The binder covered a mostly helical surface of a tail assembly chaperone from an unclassified Caudoviricetes phage. Leucines, isoleucines and aromatic rings ran along this surface, with charged side chains beside them, and the binder laid two helices across it. Every effect on binding described here was computed, and every structure modelled; none was measured.

Target: MAKFKEDQLIVVSNHPAIRSEYVGRRGIIKQVLPAVEGRTQTYIVDLFGRREEGINPNLALLGIYFREVEIELEDATEVPEKELTNIKALLKDIDTEIKDVQDAAHRLQKWGFVDQGTQASYAAGTYSRIRDRFVQALKEDGVDIEQ

Starting binder: MSKSKSVKTLKRYIKRFKKSAKHVATKLIAVADFLEDLADDDDEDADEAVEAADEMLDNLIEFYRKGIKKYEEELEQ

Here is the predicted structure of the unmutated complex.
């Protein structure tokens, strides 16, 4: 029976066979590969901080293979339900504000403030990317609020 | 175990970011509403009001861009 399950947080062990750039990095189990008699249990892991998409996007989505002895379980951060509710409300407010800025930007463009409207729309896009970073950082702590 | 920084730290960053961004978004909407109301009325000192709105929009958008960049840099560290 596999020691780890999908969606468990792990950290890469300081194992002699592990590339030094992976040691101590954190990630999440994407898949428990089928058990094969006579072979060590293997997992596909999505290592956090792999946001650079310098390789084939399909390969970037596949994750990295690790053997069972190469990873250790890491506890998820527990978040009280009241705090989780507050975070969800905060994100809803942020999403509304992004939409409101984009709508205002379009209105300004229609009334002739083209440059200001374009810059506001660009800034709203940056705001959206920062919001996504926050959500991803929560996910890396084991808090998945996009359900 | 790696110290989770981070629900508390992330919450602090996002609250500060949201407070600043909400202020700016509210002001942008108010200026857009004002300009639309002015265009419907179309008398009095409209040209001077449009010039003042243009300058306020430039300053507000620059403040917004600088604020976003600052928080983005803090998150990258």

All mutations were in the binder, and each mutant was built on, and compared with, the best design so far.

## Position 64

The takeaway for Y64->H was that predicted binding improved. On the second helix, tyrosine had rested against target A123; histidine also reached T126 and hydrogen-bonded to Y127. The smaller side chain may have fitted more easily, although contacts shifted on the first helix too. H64 was carried forward.

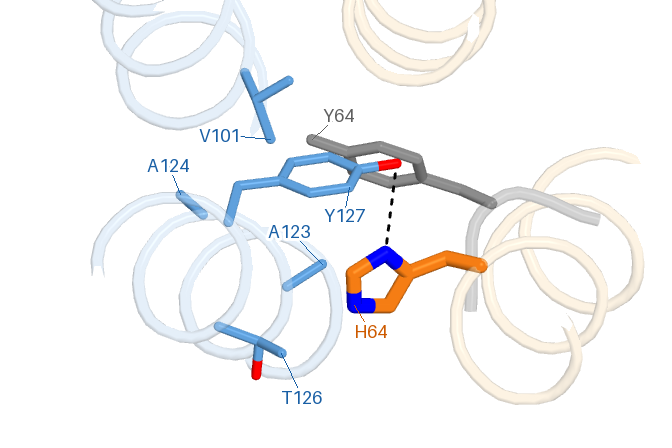
Y64->H near target A123, T126 and Y127, with the old side chain gray, the new one orange and target residues blue. Here and below, any dashes link polar atoms that lie close in one sampled model; only those that persist from model to model count as bonds in the text.

## Positions 1, 18, 64 and 72

Under M1->N, K18->L, H64->Q and E72->L, predicted binding was far worse, with no reliable placement of the binder. K18 and E72 had formed salt bridges with target D93 and R133, which leucines cannot do, but no single mutation could be blamed.

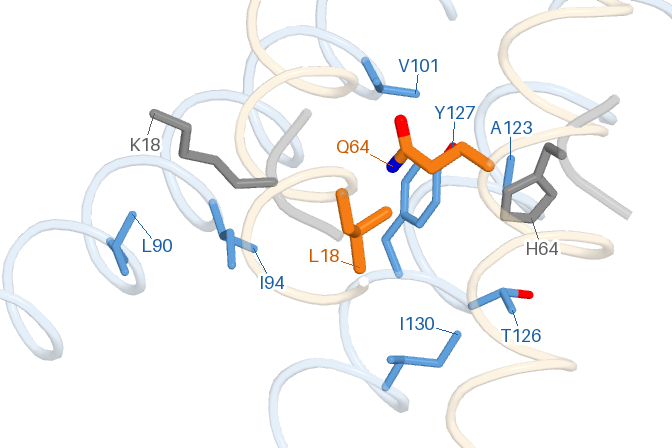
K18->L and H64->Q near target L90, I94, A123 and Y127.

## Positions 25 and 36

The mutant with A25->L and E36->D fell far short of the best design so far in predicted binding, and its pose was uncertain. A25 had sat against target E97, while E36 engaged R107 and W111. Leucine added bulk and aspartate shortened the acid's reach; either might have mattered.

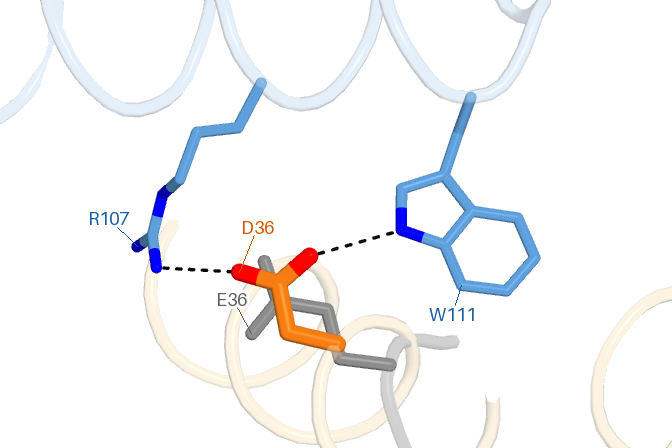
E36->D beside target R107 and W111.

## Position 29

Following I29->F, the target was expected to be bound far more weakly. Isoleucine had lain against target D100 midway along the interface. No convincing complex emerged, perhaps because a rigid ring needed more room.

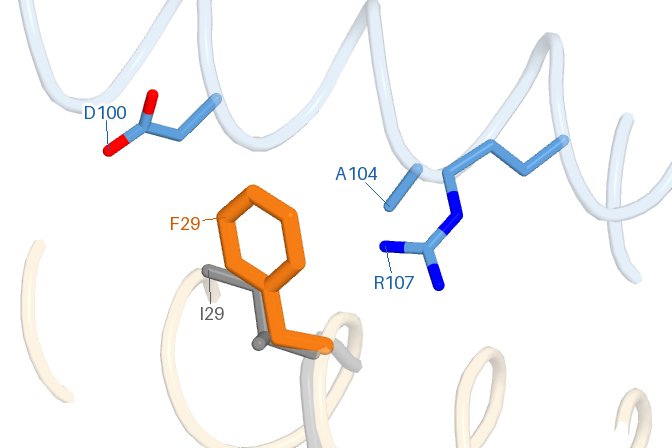
I29->F near target D100, A104 and R107.

## Position 3

Mutant K3->Q behaved as a poorer binder in the prediction. Near the binder's tip, lysine had grazed target E74. Glutamine settled against target T77, and binder V7 lost its contact there. Giving up a positive charge near an acid may have contributed.

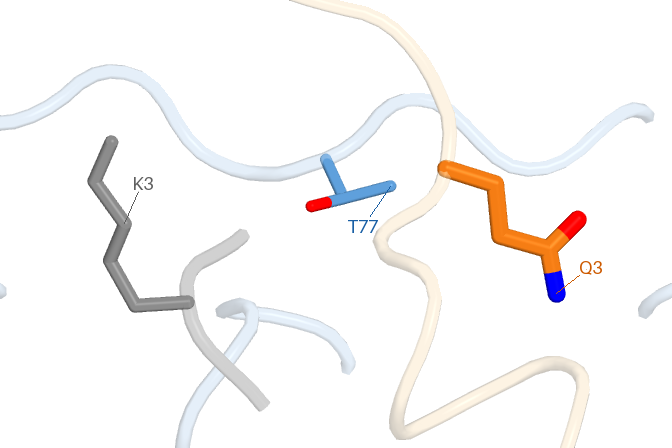
K3->Q beside target T77.

## Position 25

For A25->M, the upshot was a steep decline in predicted binding, with no dependable pose. Alanine's methyl group had touched target E97, and this lone mutation suggested there was little space for a longer side chain.

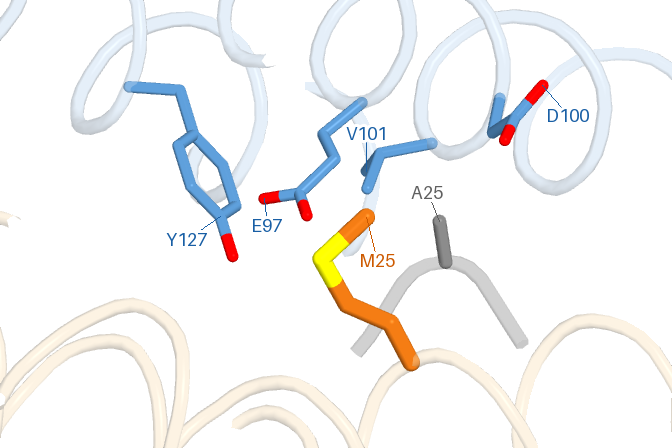
A25->M near target E97, D100, V101 and Y127.

## Positions 7, 17, 75 and 76

With V7->L, F17->M, L75->E and E76->K, modelled binding was far worse and the pose unresolved. F17 had nestled among target I94, Y127, I130, R131 and F134, and E76 had paired with R133. Losing the ring and reversing that charge were both plausible causes.

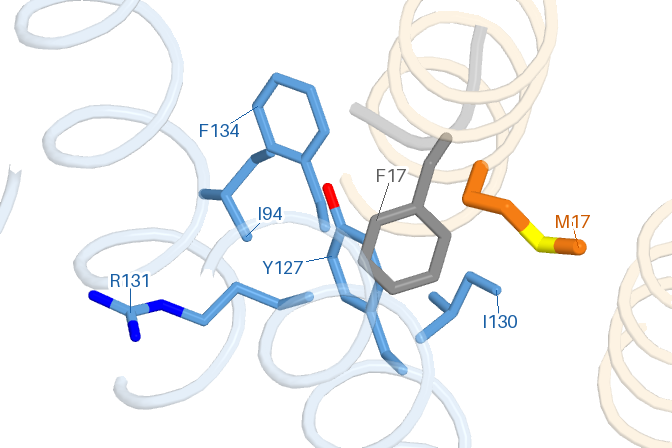
F17->M among target I94, Y127, I130, R131 and F134.

## Positions 13, 25, 39 and 75

The combination of Y13->M, A25->N, A39->E and L75->E badly underperformed the best design so far in predicted binding, leaving no trustworthy pose. Y13 and L75 had touched target F134, and A39 had touched W111. Placing acids against these rings may have hurt, as may enlarging A25.

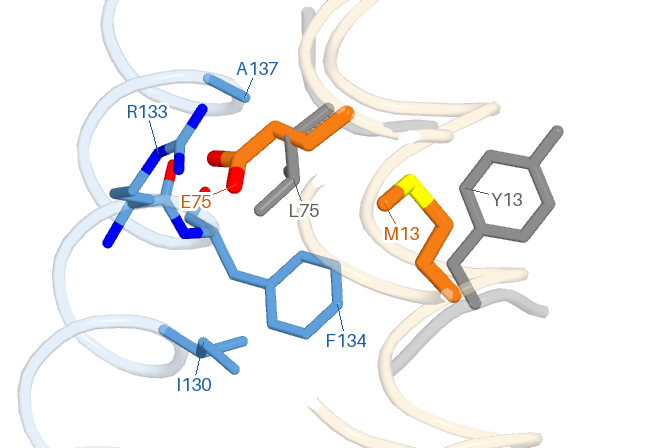
L75->E and Y13->M near target R133 and F134.

## Positions 3, 50, 68 and 72

After K3->R, V50->F, I68->E and E72->Q, binding was expected to be much weaker, and the binder could not be placed with confidence. I68 had lain across target T126, Y127 and I130, an unlikely home for a charge. The mutant also enlarged the residue facing target F113 and neutralized a partner of R133.

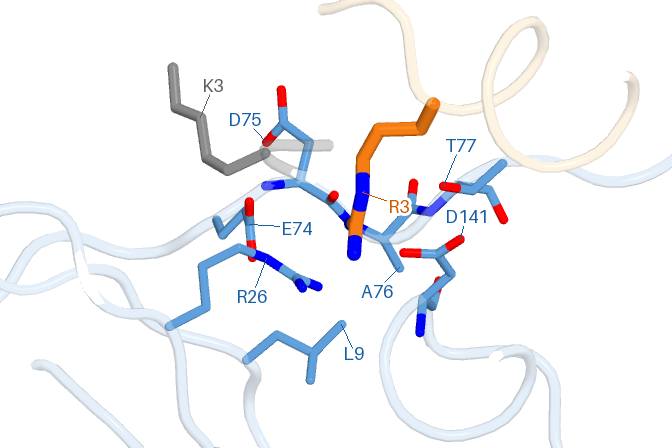
K3->R near target E74, T77 and D141.

## Positions 32 and 36

The mutant carrying A32->S and E36->I was modelled as a severely compromised binder with no settled pose. Both original residues had met target R107. Isoleucine could reproduce neither the glutamate's salt bridge there nor its hydrogen bond to target W111, though serine may have shared the blame.

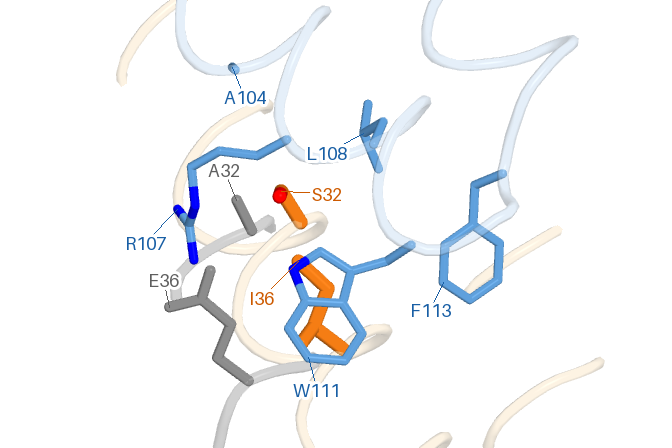
E36->I and A32->S near target R107, L108 and W111.

## Positions 7, 21, 72 and 75

The result for V7->F, A21->G, E72->L and L75->F was a sharp deterioration in predicted binding. Glycine removed the methyl that had met target E97 and Y127, and tends to destabilize helices. The rings added bulk near target T77 and F134, and leucine removed a charge beside R133. Without a credible pose, the cause stayed open.

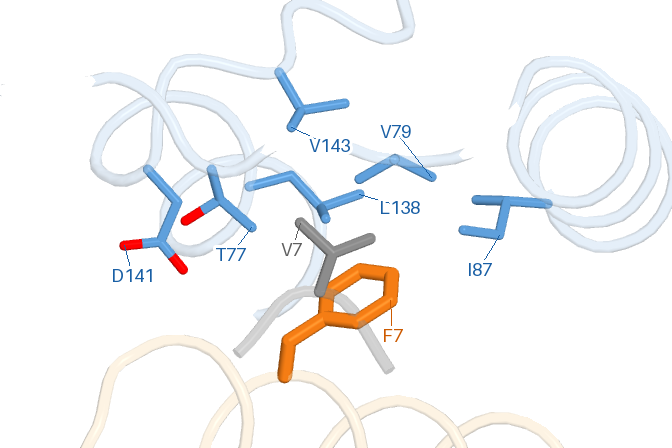
V7->F near target T77, V79 and L138.

## Positions 7 and 64

Under V7->T and H64->L, computed binding was far worse and the pose doubtful. Threonine put a hydroxyl where valine had met target T77 and V79, while leucine could not keep histidine's hydrogen bond to Y127. Neither effect was isolated.

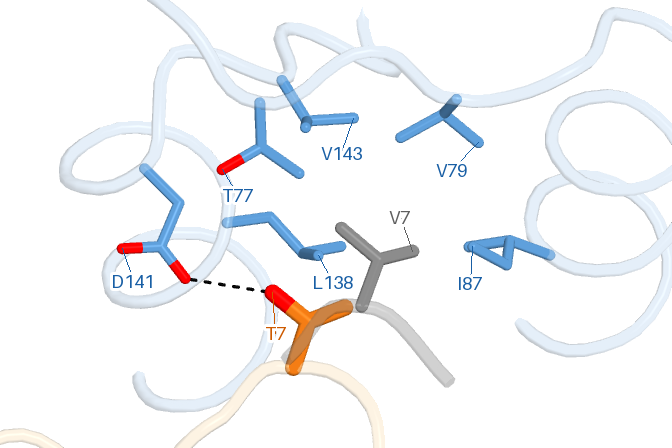
V7->T near target T77, V79 and L138.

## Positions 1, 25, 68 and 76

The set M1->Y, A25->I, I68->K and E76->Y trailed the best design so far by a wide margin in predicted binding, without a reliable pose. It enlarged A25 again, put a charge against target Y127 and I130, and removed an acid paired with R133. Any of these might have sufficed.

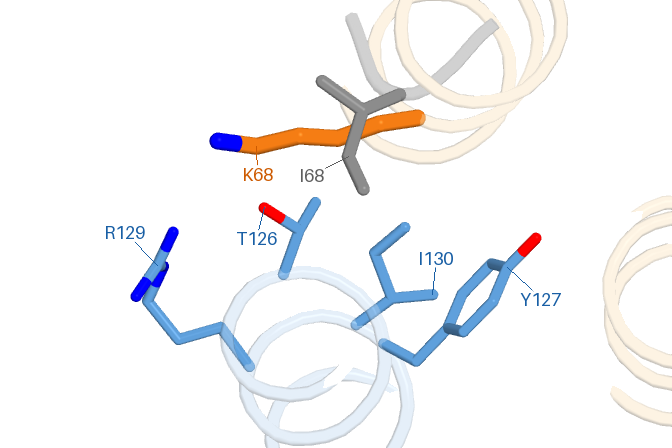
I68->K near target T126, Y127, R129 and I130.

## Positions 21 and 54

Following A21->V and D54->S, the target was predicted to be bound far better. Valine kept alanine's contacts with target E97 and Y127 and extended to I98, apparently filling spare hydrophobic space. Serine, like aspartate, hydrogen-bonded to target Q116, and added a bond involving the backbone. The credit could not be divided, and both were carried forward.

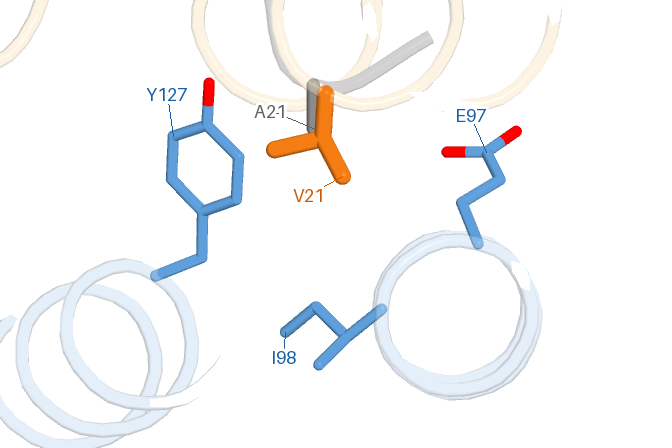
A21->V beside target E97, I98 and Y127.

## Positions 36, 64, 65 and 76

The mutant with E36->D, H64->A, R65->K and E76->D behaved as an improved binder in the model. D36 retained the salt bridge to target R107 and the hydrogen bond to W111, making A25->L the likelier culprit when E36->D was tried earlier. K65 still bonded to target Q119, and D76 formed a salt bridge with R133, which E76 had by then only brushed. A64 made only faint contact with target A123 and Y127, so histidine's hydrogen bond was dispensable here. All four were kept, though none could be credited alone.

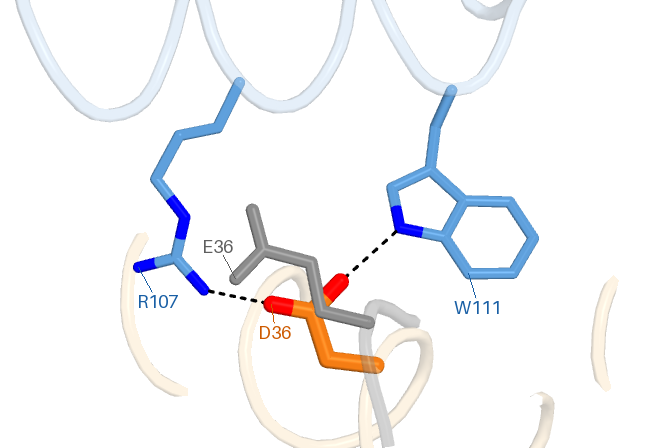
E36->D beside target R107 and W111.

## Positions 11, 15, 32 and 75

The verdict on K11->R, K15->R, A32->M and L75->N was much weaker predicted binding, with no convincing pose. Both lysines had rested on target L90, A32 against R107 and L108, and L75 against R133 and F134. Crowding at 32 or polarity at 75 seemed likelier causes than the arginines, which preserved charge.

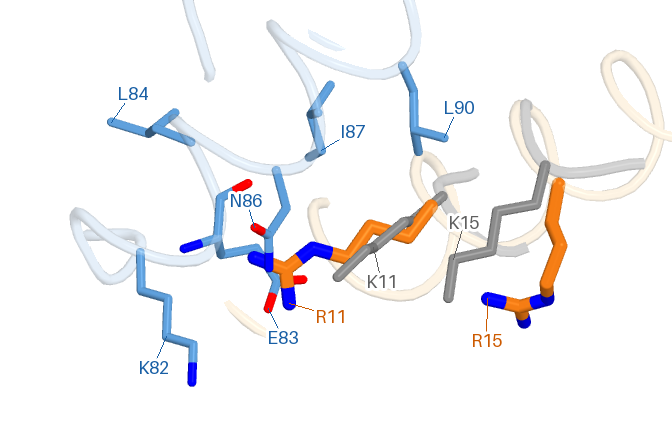
K11->R and K15->R near target E83, I87 and L90.

## Positions 5 and 14

Under K5->H and I14->L, predicted binding was essentially unaffected. Histidine grazed target D141, where lysine had made no lasting contact. Leucine kept target F134 and traded L90 for L91, suggesting that either aliphatic shape would serve. The mutations were not retained.

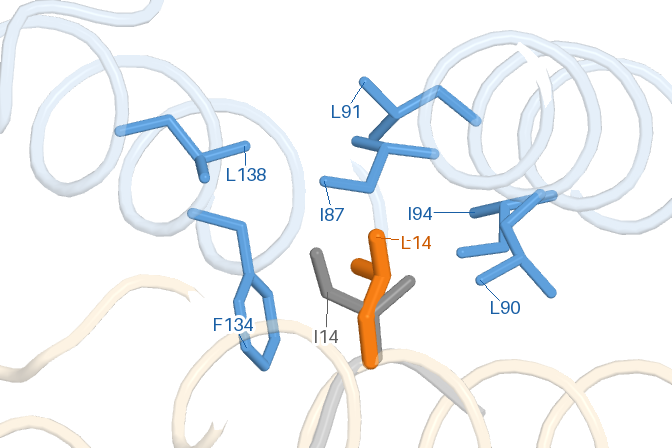
I14->L among target L90, L91 and F134.

## Positions 11 and 35

The pair K11->W and L35->Q fell far behind the best design so far in predicted binding, and the pose was undetermined. Lysine had stretched along target E83, I87 and L90, and leucine had touched W111 and F113. A bulky ring at the first site or a polar amide at the second could have explained it.

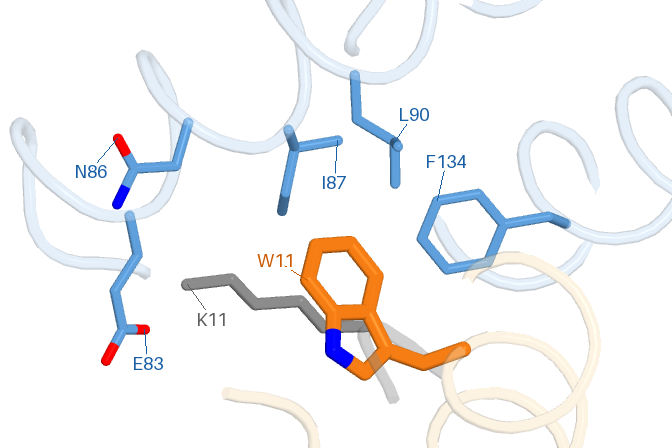
K11->W near target E83, I87 and L90.

## Positions 3, 22, 28 and 35

Following K3->E, K22->Y, L28->V and L35->W, binding was expected to be far weaker, although a pose persisted. E3 lost lysine's light contacts with target E74, T77 and D141, perhaps through charge repulsion, and V28 touched target A104 instead of V101. Y22 still met target E97, and W35 still met W111 and F113. These modest shifts did not explain the size of the loss.

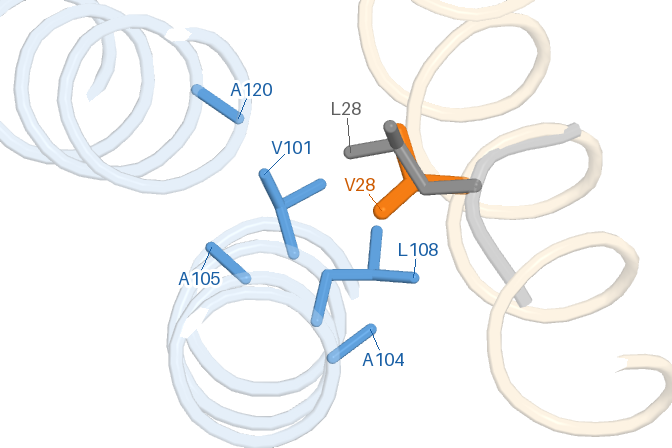
L28->V near target V101 and A104.

## The overall best design

The best design carried A21->V, E36->D, D54->S, Y64->A (by way of histidine), R65->K and E76->D. Its modelled interface was confident, and its predicted binding far exceeded that of the start.

Final binder: MSKSKSVKTLKRYIKRFKKSVKHVATKLIAVADFLDDLADDDDEDADEAVEAASEMLDNLIEFAKKGIKKYEEELDQ

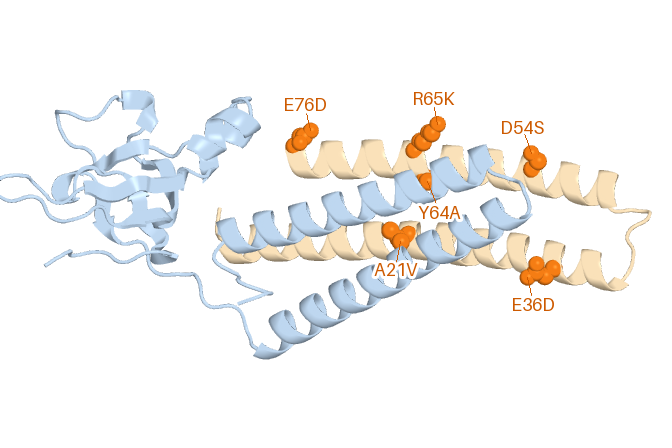
The final complex, with the target pale blue, the binder pale orange and side chains that differ from the start as orange spheres.

## What this target wants

The predictions favored a hydrophobic seam, though most positions were tested only in combination. Binder F17, V21 and I68 gathered around target Y127, with Y13, L75 and an isoleucine or leucine at 14 against target F134. Toward the other end, binder L35, V50 and L57 covered target F113.

Around that seam, the favored design placed acids at 33 and 36 for target R107 and at 76 for R133, and lysine at 18 for E97. Binder S54, D58 and K65 supplied hydrogen bonds to target Q116 and Q119. Position 64 could be as small as alanine.

The clearest things to avoid, each predicted to weaken binding on its own, were methionine for the small A25, phenylalanine for I29 and glutamine for K3. More tentatively, the predictions argued against any enlargement at 25, charges at 68, polar residues at 35 or 75, and removing the acids facing the target's arginines.